Substitutions in a minibinder against a Trueperella OB-fold domain

The target was an OB-fold nucleic acid binding domain from Trueperella: MREKSVLTGAVRAITYPGVGTPARLHIRLQTARGIISLIFLSRETIECIDIGSQLTVTGTLTTHRAIPTMFNPSYVVEDSHEQQQ

The starting design was a minibinder of 93 residues: SKAVNRALEDAISLLGVEIKDVDDEIEESKSKKKRRRLRQERKDIIALRKFLKFVLKSKLSDREKRKLIRRAARFARRKFSKQRAKNLAILLN

Predicted starting complex, target first:
Amino acid sequence: MREKSVLTGAVRAITYPGVGTPARLHIRLQTARGIISLIFLSRETIECIDIGSQLTVTGTLTTHRAIPTMFNPSYVVEDSHEQQQ
Amino acid sequence: SKAVNRALEDAISLLGVEIKDVDDEIEESKSKKKRRRLRQERKDIIALRKFLKFVLKSKLSDREKRKLIRRAARFARRKFSKQRAKNLAILLN
Repeated sequence: MREKSVLTGAVRAITYPGVGTPARLHIRLQTARGIISLIFLSRETIECIDIGSQLTVTGTLTTHRAIPTMFNPSYVVEDSHEQQQ
Repeated sequence: SKAVNRALEDAISLLGVEIKDVDDEIEESKSKKKRRRLRQERKDIIALRKFLKFVLKSKLSDREKRKLIRRAARFARRKFSKQRAKNLAILLN
């Protein structure tokens, strides 16, 4: 049985698929516990997410290339305007 | 059928990423033993990816596809590194 983790953080980087690479979207999220990777498979874009966006993600936390990673997490884009006054 | 096919598509995509990751690991590895293991794992990843593509394209029922997916997960547990097999299992469930 896999337990879900819930993490919140700011988007530090967004990597889109390049020519000749598998279709995926890779997001680096800066959380209080460090940088994690979010990998959305079979997707090229996600609406309403830019560098600096605050996300709360839920999913199975695993490891990929020695970095904590969630594949296909569910997410909520938080209203970062309140934090960026 | 949409949920089963989505899981297959995501797993096929992950395995494509894993092939490139293994290529990078082979290039970075200084151990002949490790490179040999990685080359074998690469072959197994490619074989499983082809199998899942076949399952995706098939006209099998969702139940039949799920049976083949469980077989794929068992194959990965035997042939891949522990972490790769775990990550694939996450997507196939």

The site comprised target strand residues R24, L41, T60, T62, T63, H64 and F71, and loop residues R2, T21, P22, S42, R65 and N72. All structures were modeled, so the effects on binding are predictions that have not been checked by experiment.

The starting binder met this surface with two helices. On helix 1, D10 hydrogen-bonded to target S42 and N72 and lay against L41, while S13, L14 and V17 rested on target L41, F71 and R24, respectively. Binder D21 hydrogen-bonded to target H64, and both D21 and D24 formed salt bridges with target R65. On helix 4, Q83 and N87 hydrogen-bonded to target T62 and the backbone of T63, with N87 also touching F71. Binder I90 lay against target R2, T60 and T62, and binder L91 against target L41. Each step modified the best design so far, called the reference, and was compared with it.

Step 1 changed A to S at position 7, S to A at position 13 and D to E at position 24, all on helix 1, and was computed to be favorable. Position 7 had no stable target contact in either form. Binder A13 rested on target L41 as serine had, E24 kept the salt bridge with target R65, and binder V17 lost its contact with target R24. Alanine favors helices and may suit a leucine neighbor better than a hydroxyl does, but the gain could not be assigned to one substitution. The variant became the reference.

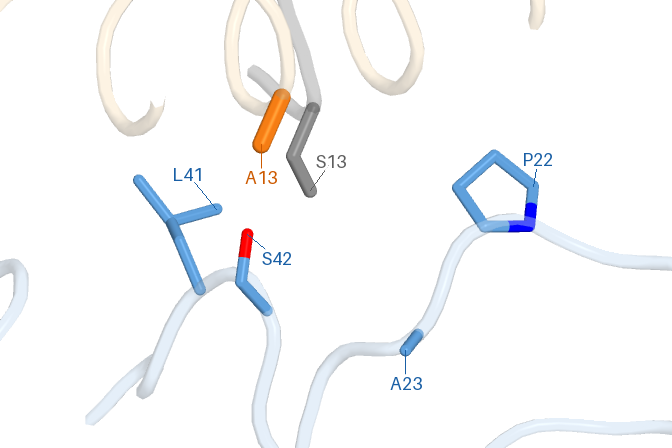
S to A at binder position 13 near target P22, A23, L41 and S42, with the old side chain in gray, the new one in orange and target residues in blue. The close-ups each come from a single predicted structure, whose polar contacts are dashed; the description keeps to bonds found in a majority of the models.

In step 2, D to E at position 21 of helix 1 was expected to enhance affinity. Both residues hydrogen-bonded to target H64, lay against target R65 and formed a salt bridge with it, so the contacts alone did not explain the gain. The extra methylene may have let the carboxylate reach its partners with less strain, and glutamate is also the better helix former. E21 was carried forward.

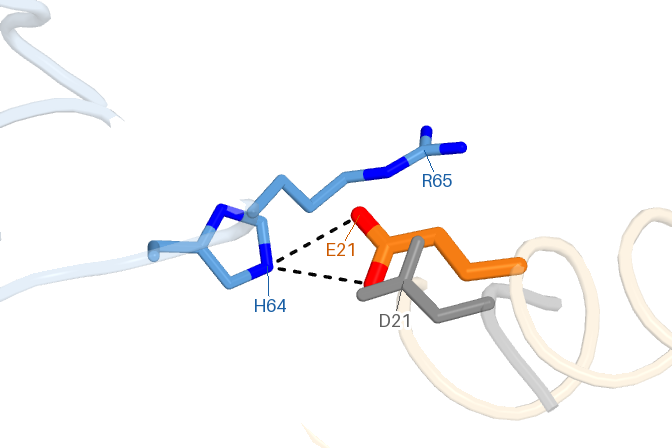
D to E at binder position 21, with target H64 and R65.

Step 3 replaced K with W at position 86 of helix 4, a substitution computed to be unfavorable. The lysine had only grazed target M1 and T62, whereas the tryptophan lay against target R2. Aromatic rings can pair well with arginine, but this contact possibly did not repay placing a bulky, largely nonpolar group at the edge of the interface. The reference kept K86.

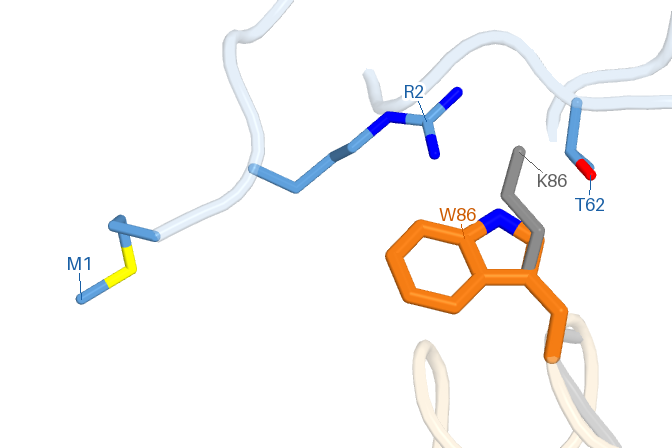
K to W at binder position 86, with target M1, R2 and T62.

Step 4 combined D to N at position 10, K to E at position 86 and I to F at position 90, and was expected to reduce affinity greatly. Binder N10 hydrogen-bonded to target S42 and N72, where the aspartate in the reference reached only N72. E86 had no stable target contact. F90 touched target T60 but lost the contact that isoleucine had with T62, and binder E24 lost its salt bridge with target R65. A rigid ring may have fitted the threonine surface poorly, although the three effects could not be separated. None of the substitutions was kept.

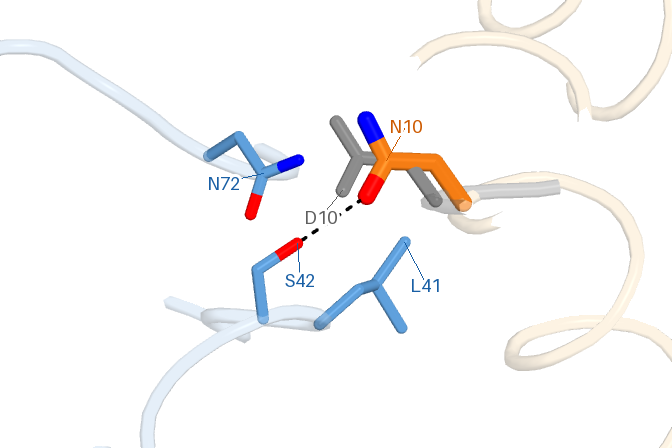
D to N at binder position 10, with target L41, S42 and N72.

For step 5, L to M at position 14, K to R at position 20 and E to K at position 21 were together computed to be strongly unfavorable. The variant could not be placed reliably on the target, so its contacts were unknown. In the reference, L14 rested on target F71, K20 brushed target T21 and P22, and E21 engaged target H64 and R65. A positive charge at position 21 could have been repelled by R65, but the other substitutions may also have contributed. The reference was unchanged.

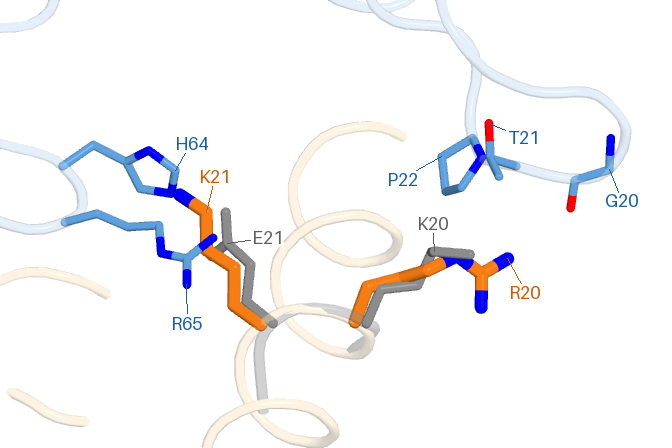
K to R at binder position 20 and E to K at position 21, with the variant laid onto the reference pose beside target G20, T21, P22, H64 and R65.

Step 6, Q to S at position 83 of helix 4, was expected to leave affinity about the same. Serine retained the hydrogen bond to the backbone of target T63, but gave up the bond to T62 and the packing against T63. This suggested that the backbone bond was the more useful interaction, or that the position contributed little overall. Q83 stayed in the reference.

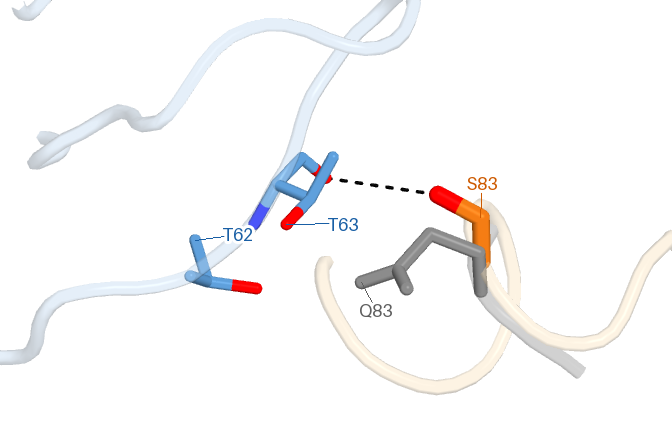
Q to S at binder position 83, with target T62 and T63.

Step 7 introduced A to L at position 13, G to A at position 16 and E to D at position 21, a set computed to be unfavorable. Binder L13 touched target S42 as well as L41, and A16 rested on target P22, which glycine had scarcely reached. D21 kept the hydrogen bond to target H64 and the salt bridge with R65, but no longer packed against that arginine. The loss agreed with the preference for glutamate in step 2, though crowding at positions 13 and 16 was also possible. The variant was discarded.

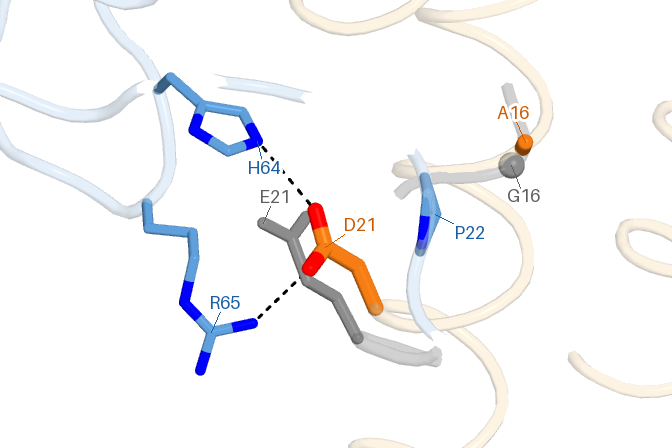
E to D at binder position 21 and G to A at position 16, with target P22, H64 and R65.

In step 8, A to E at position 3, E to D at position 24 and R to K at position 70 were jointly expected to enhance affinity. Neither position 3 on helix 1 nor position 70 on helix 3 had a stable target contact before or after. The restored D24 lacked the salt bridge that E24 had made with target R65. The contacts did not account for the gain, but they suggested that this bridge was dispensable. The variant became the reference, in which E21 still touched target H64 and R65, although without a salt bridge.

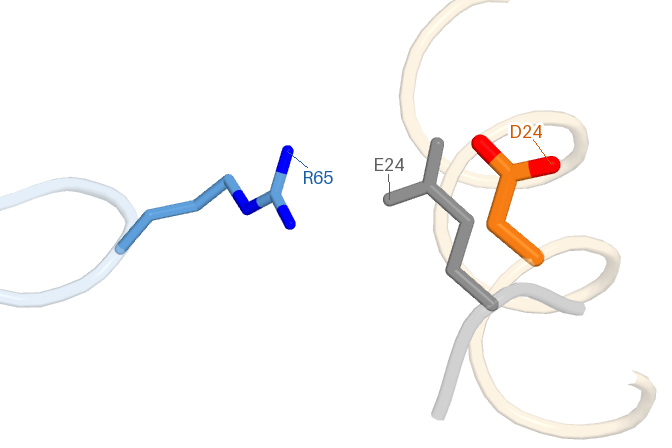
E to D at binder position 24, with target R65.

Step 9 changed Q to K at position 83, N to Q at position 87 and I to L at position 90, all on helix 4. The result was computed to be strongly unfavorable, and no dependable binding pose emerged. The original residues had supplied hydrogen bonds to target T62 and T63 and packing against R2, T60 and F71. Lengthening the amide at position 87 or moving the branch at position 90 could have spoiled a close fit, and lysine, unlike glutamine, cannot accept a hydrogen bond. No single cause could be identified, and the reference stood.

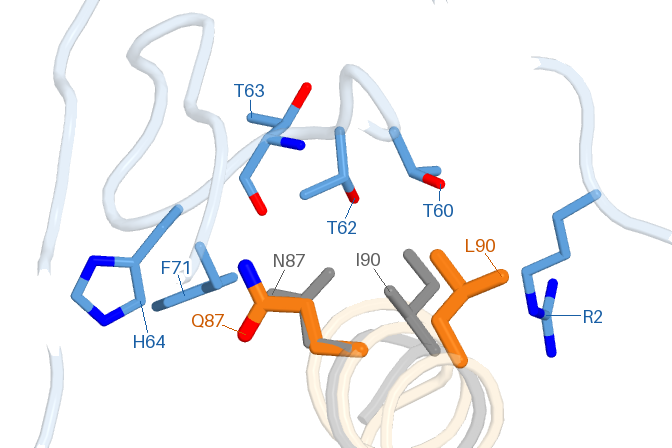
N to Q at binder position 87 and I to L at position 90, with the variant laid onto the reference pose beside target R2, T60, T62, T63, H64 and F71.

Step 10 made the D to N substitution at position 10 on its own and was computed to be about neutral. Both side chains hydrogen-bonded to target N72, so the negative charge appeared unnecessary. This also pointed to position 86 or 90 as the likelier source of the loss in step 4. D10 was retained.

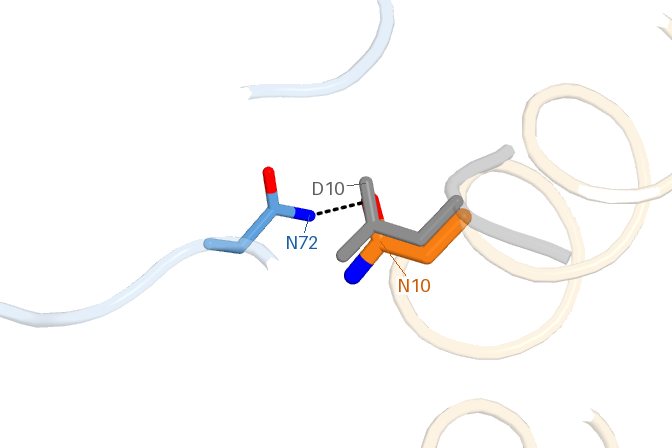
D to N at binder position 10, with target N72.

In step 11, L to M at position 14 alone was expected to reduce affinity sharply. Methionine kept the contact with target F71 and added one with L41, while binder L91 also reached F71. The added contacts did not explain the loss. Branched leucine may have fitted this hydrophobic patch better than a flexible, linear chain, and this substitution could have accounted for much of the outcome of step 5. The reference kept L14.

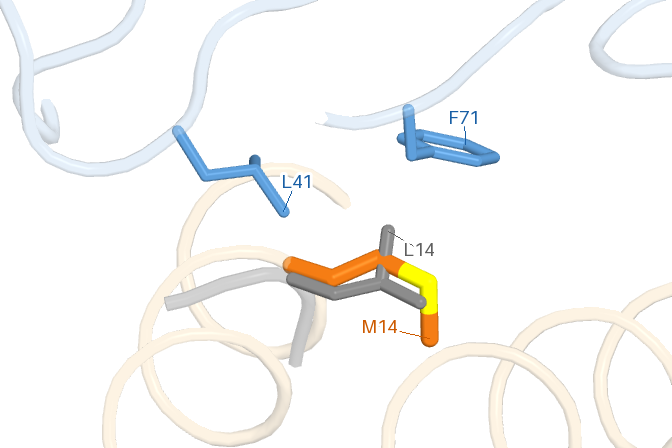
L to M at binder position 14, with target L41 and F71.

Step 12, E to I at position 21, was computed to be highly unfavorable. The binder adopted a different pose, in which I21 had no stable target contact. Isoleucine could not replace the hydrogen bond to target H64 or complement the charge of R65, suggesting that glutamate helped to orient helix 1. The substitution was not adopted.

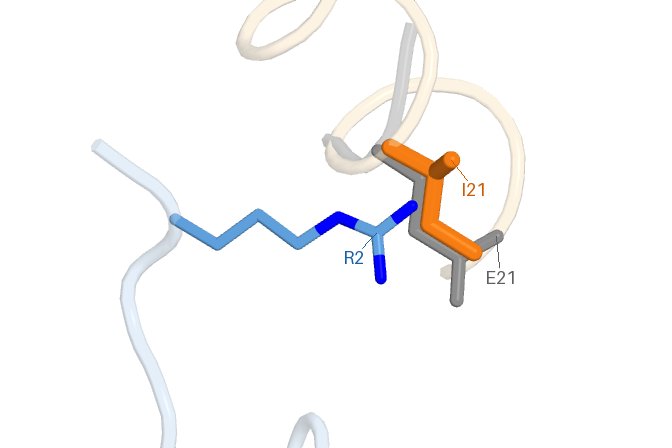
E to I at binder position 21, with the earlier binder laid onto the new pose and target R2 shown.

Step 13 brought together R to K at position 6, D to T at position 10 and K to R at position 20, and was expected to reduce affinity. Position 6 remained without a stable target contact. Binder T10 lost the hydrogen bond to target N72 and only skimmed that residue and L41. R20 gained a hydrogen bond to the backbone of target G20 and lay against T21. Elsewhere, binder L91 gained contact with target F71 and binder A13 lost contact with target L41. The missing bond to N72 was a plausible cause, since aspartate and asparagine both made it, but it was not isolated. The reference was unchanged.

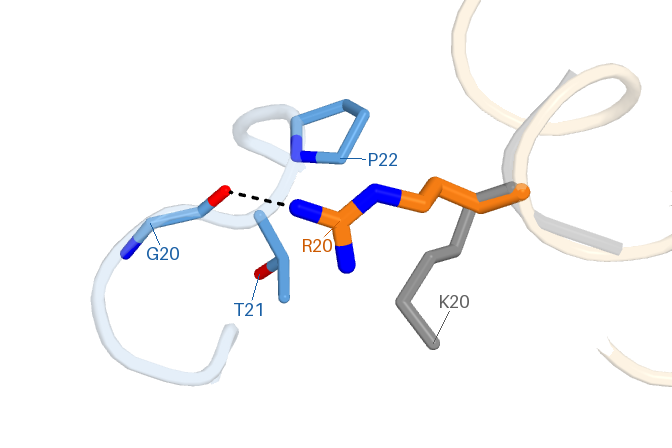
K to R at binder position 20, with target G20, T21 and P22.

Step 14 changed E to Q at position 21, Q to L at position 83 and L to Q at position 91. This combination was computed to be very unfavorable and left the binder without a well-defined position on the target. It removed the negative charge near target R65, the side chain that hydrogen-bonded to T62 and T63, and a nonpolar partner of L41. Any of these could have contributed, and none of the substitutions was kept.

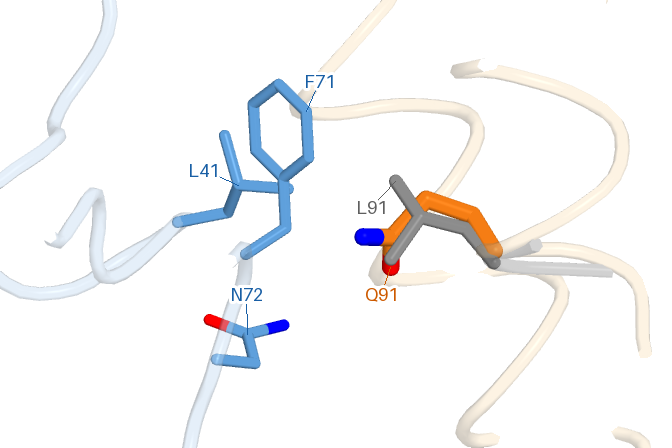
L to Q at binder position 91, with the variant laid onto the reference pose beside target L41, F71 and N72.

In step 15, L to F at position 14 was expected to reduce affinity. The ring touched target L41 as well as F71. Binder E18 gained a hydrogen bond to target H64, E21 regained its salt bridge with R65, and L91 reached F71. As with methionine, more contacts did not bring a better prediction, possibly because the new shape disturbed the seating of helix 1. L14 remained in the reference.

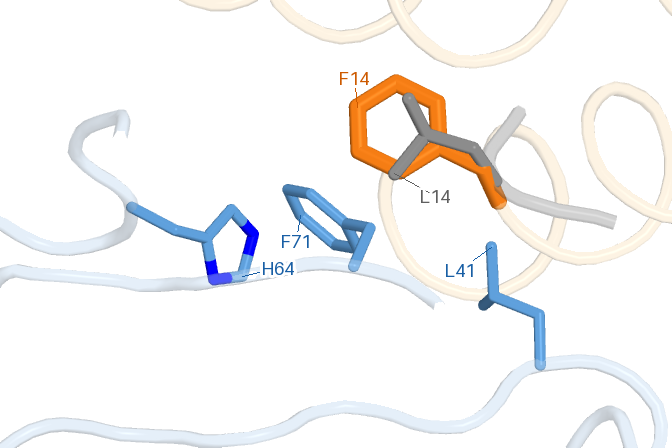
L to F at binder position 14, with target L41, H64 and F71.

Step 16 replaced L with Y at position 14 and was computed to be unfavorable. Tyrosine lay against target L41 and F71, and its hydroxyl found no hydrogen-bond partner on the target. Binder E18 bonded to target H64, while E21 lost that bond and formed a salt bridge with R65. All three replacements at this position thus fared worse than leucine, suggesting that its shape mattered more than hydrophobic bulk. The reference was retained.

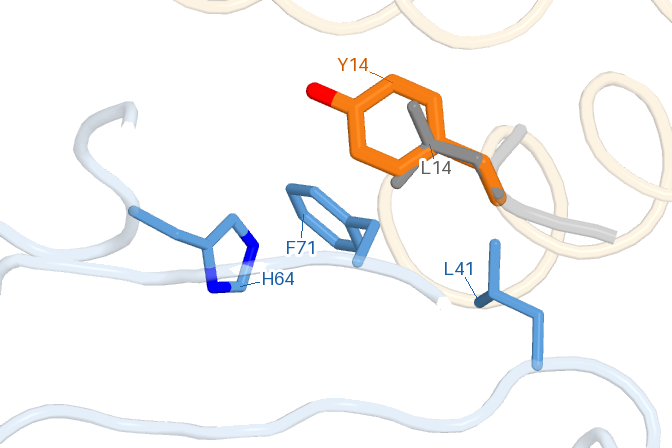
L to Y at binder position 14, with target L41, H64 and F71.

The best design overall was the reference established in step 8: SKEVNRSLEDAIALLGVEIKEVDDEIEESKSKKKRRRLRQERKDIIALRKFLKFVLKSKLSDREKRKLIKRAARFARRKFSKQRAKNLAILLN

It differed from the start by A to E at position 3, A to S at position 7, S to A at position 13, D to E at position 21 and R to K at position 70. It was computed to be far more favorable than the starting design, and its interface was modeled with confidence. Of these substitutions, only the one at position 21 was examined alone.

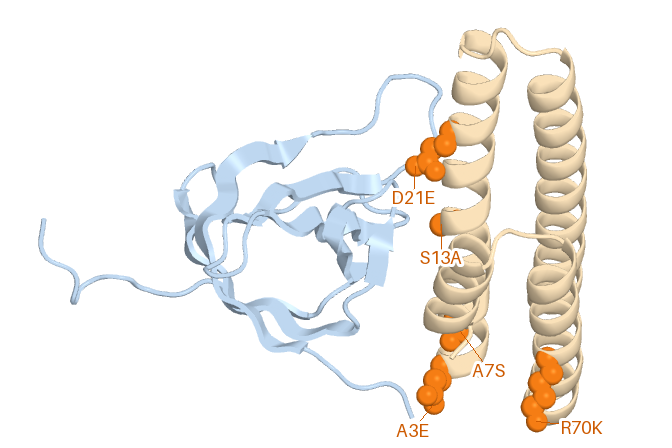
The final complex, with the target in pale blue, the binder in pale orange and the side chains that differ from the start as orange spheres.

On helix 1, the predictions favored leucine at position 14 against target F71 and glutamate at position 21 beside target H64 and R65. Position 10 appeared to need a hydrogen-bond partner for target N72, with aspartate and asparagine serving equally. The best model also placed a small A13 against target L41 and V17 against target R24, whereas a salt bridge from position 24 appeared optional.

On helix 4, the predictions favored keeping N87 at target T62 and T63, I90 over target R2, T60 and T62, and L91 against target L41, although these were only varied in combination. Position 83 accepted glutamine or serine, both of which bonded to the backbone of target T63. The predictions argued against methionine or an aromatic ring at position 14, isoleucine and probably a positive charge at position 21, and tryptophan at position 86. Overall, they favored well-fitted side chains and preserved polar partners over bulk that merely added contacts.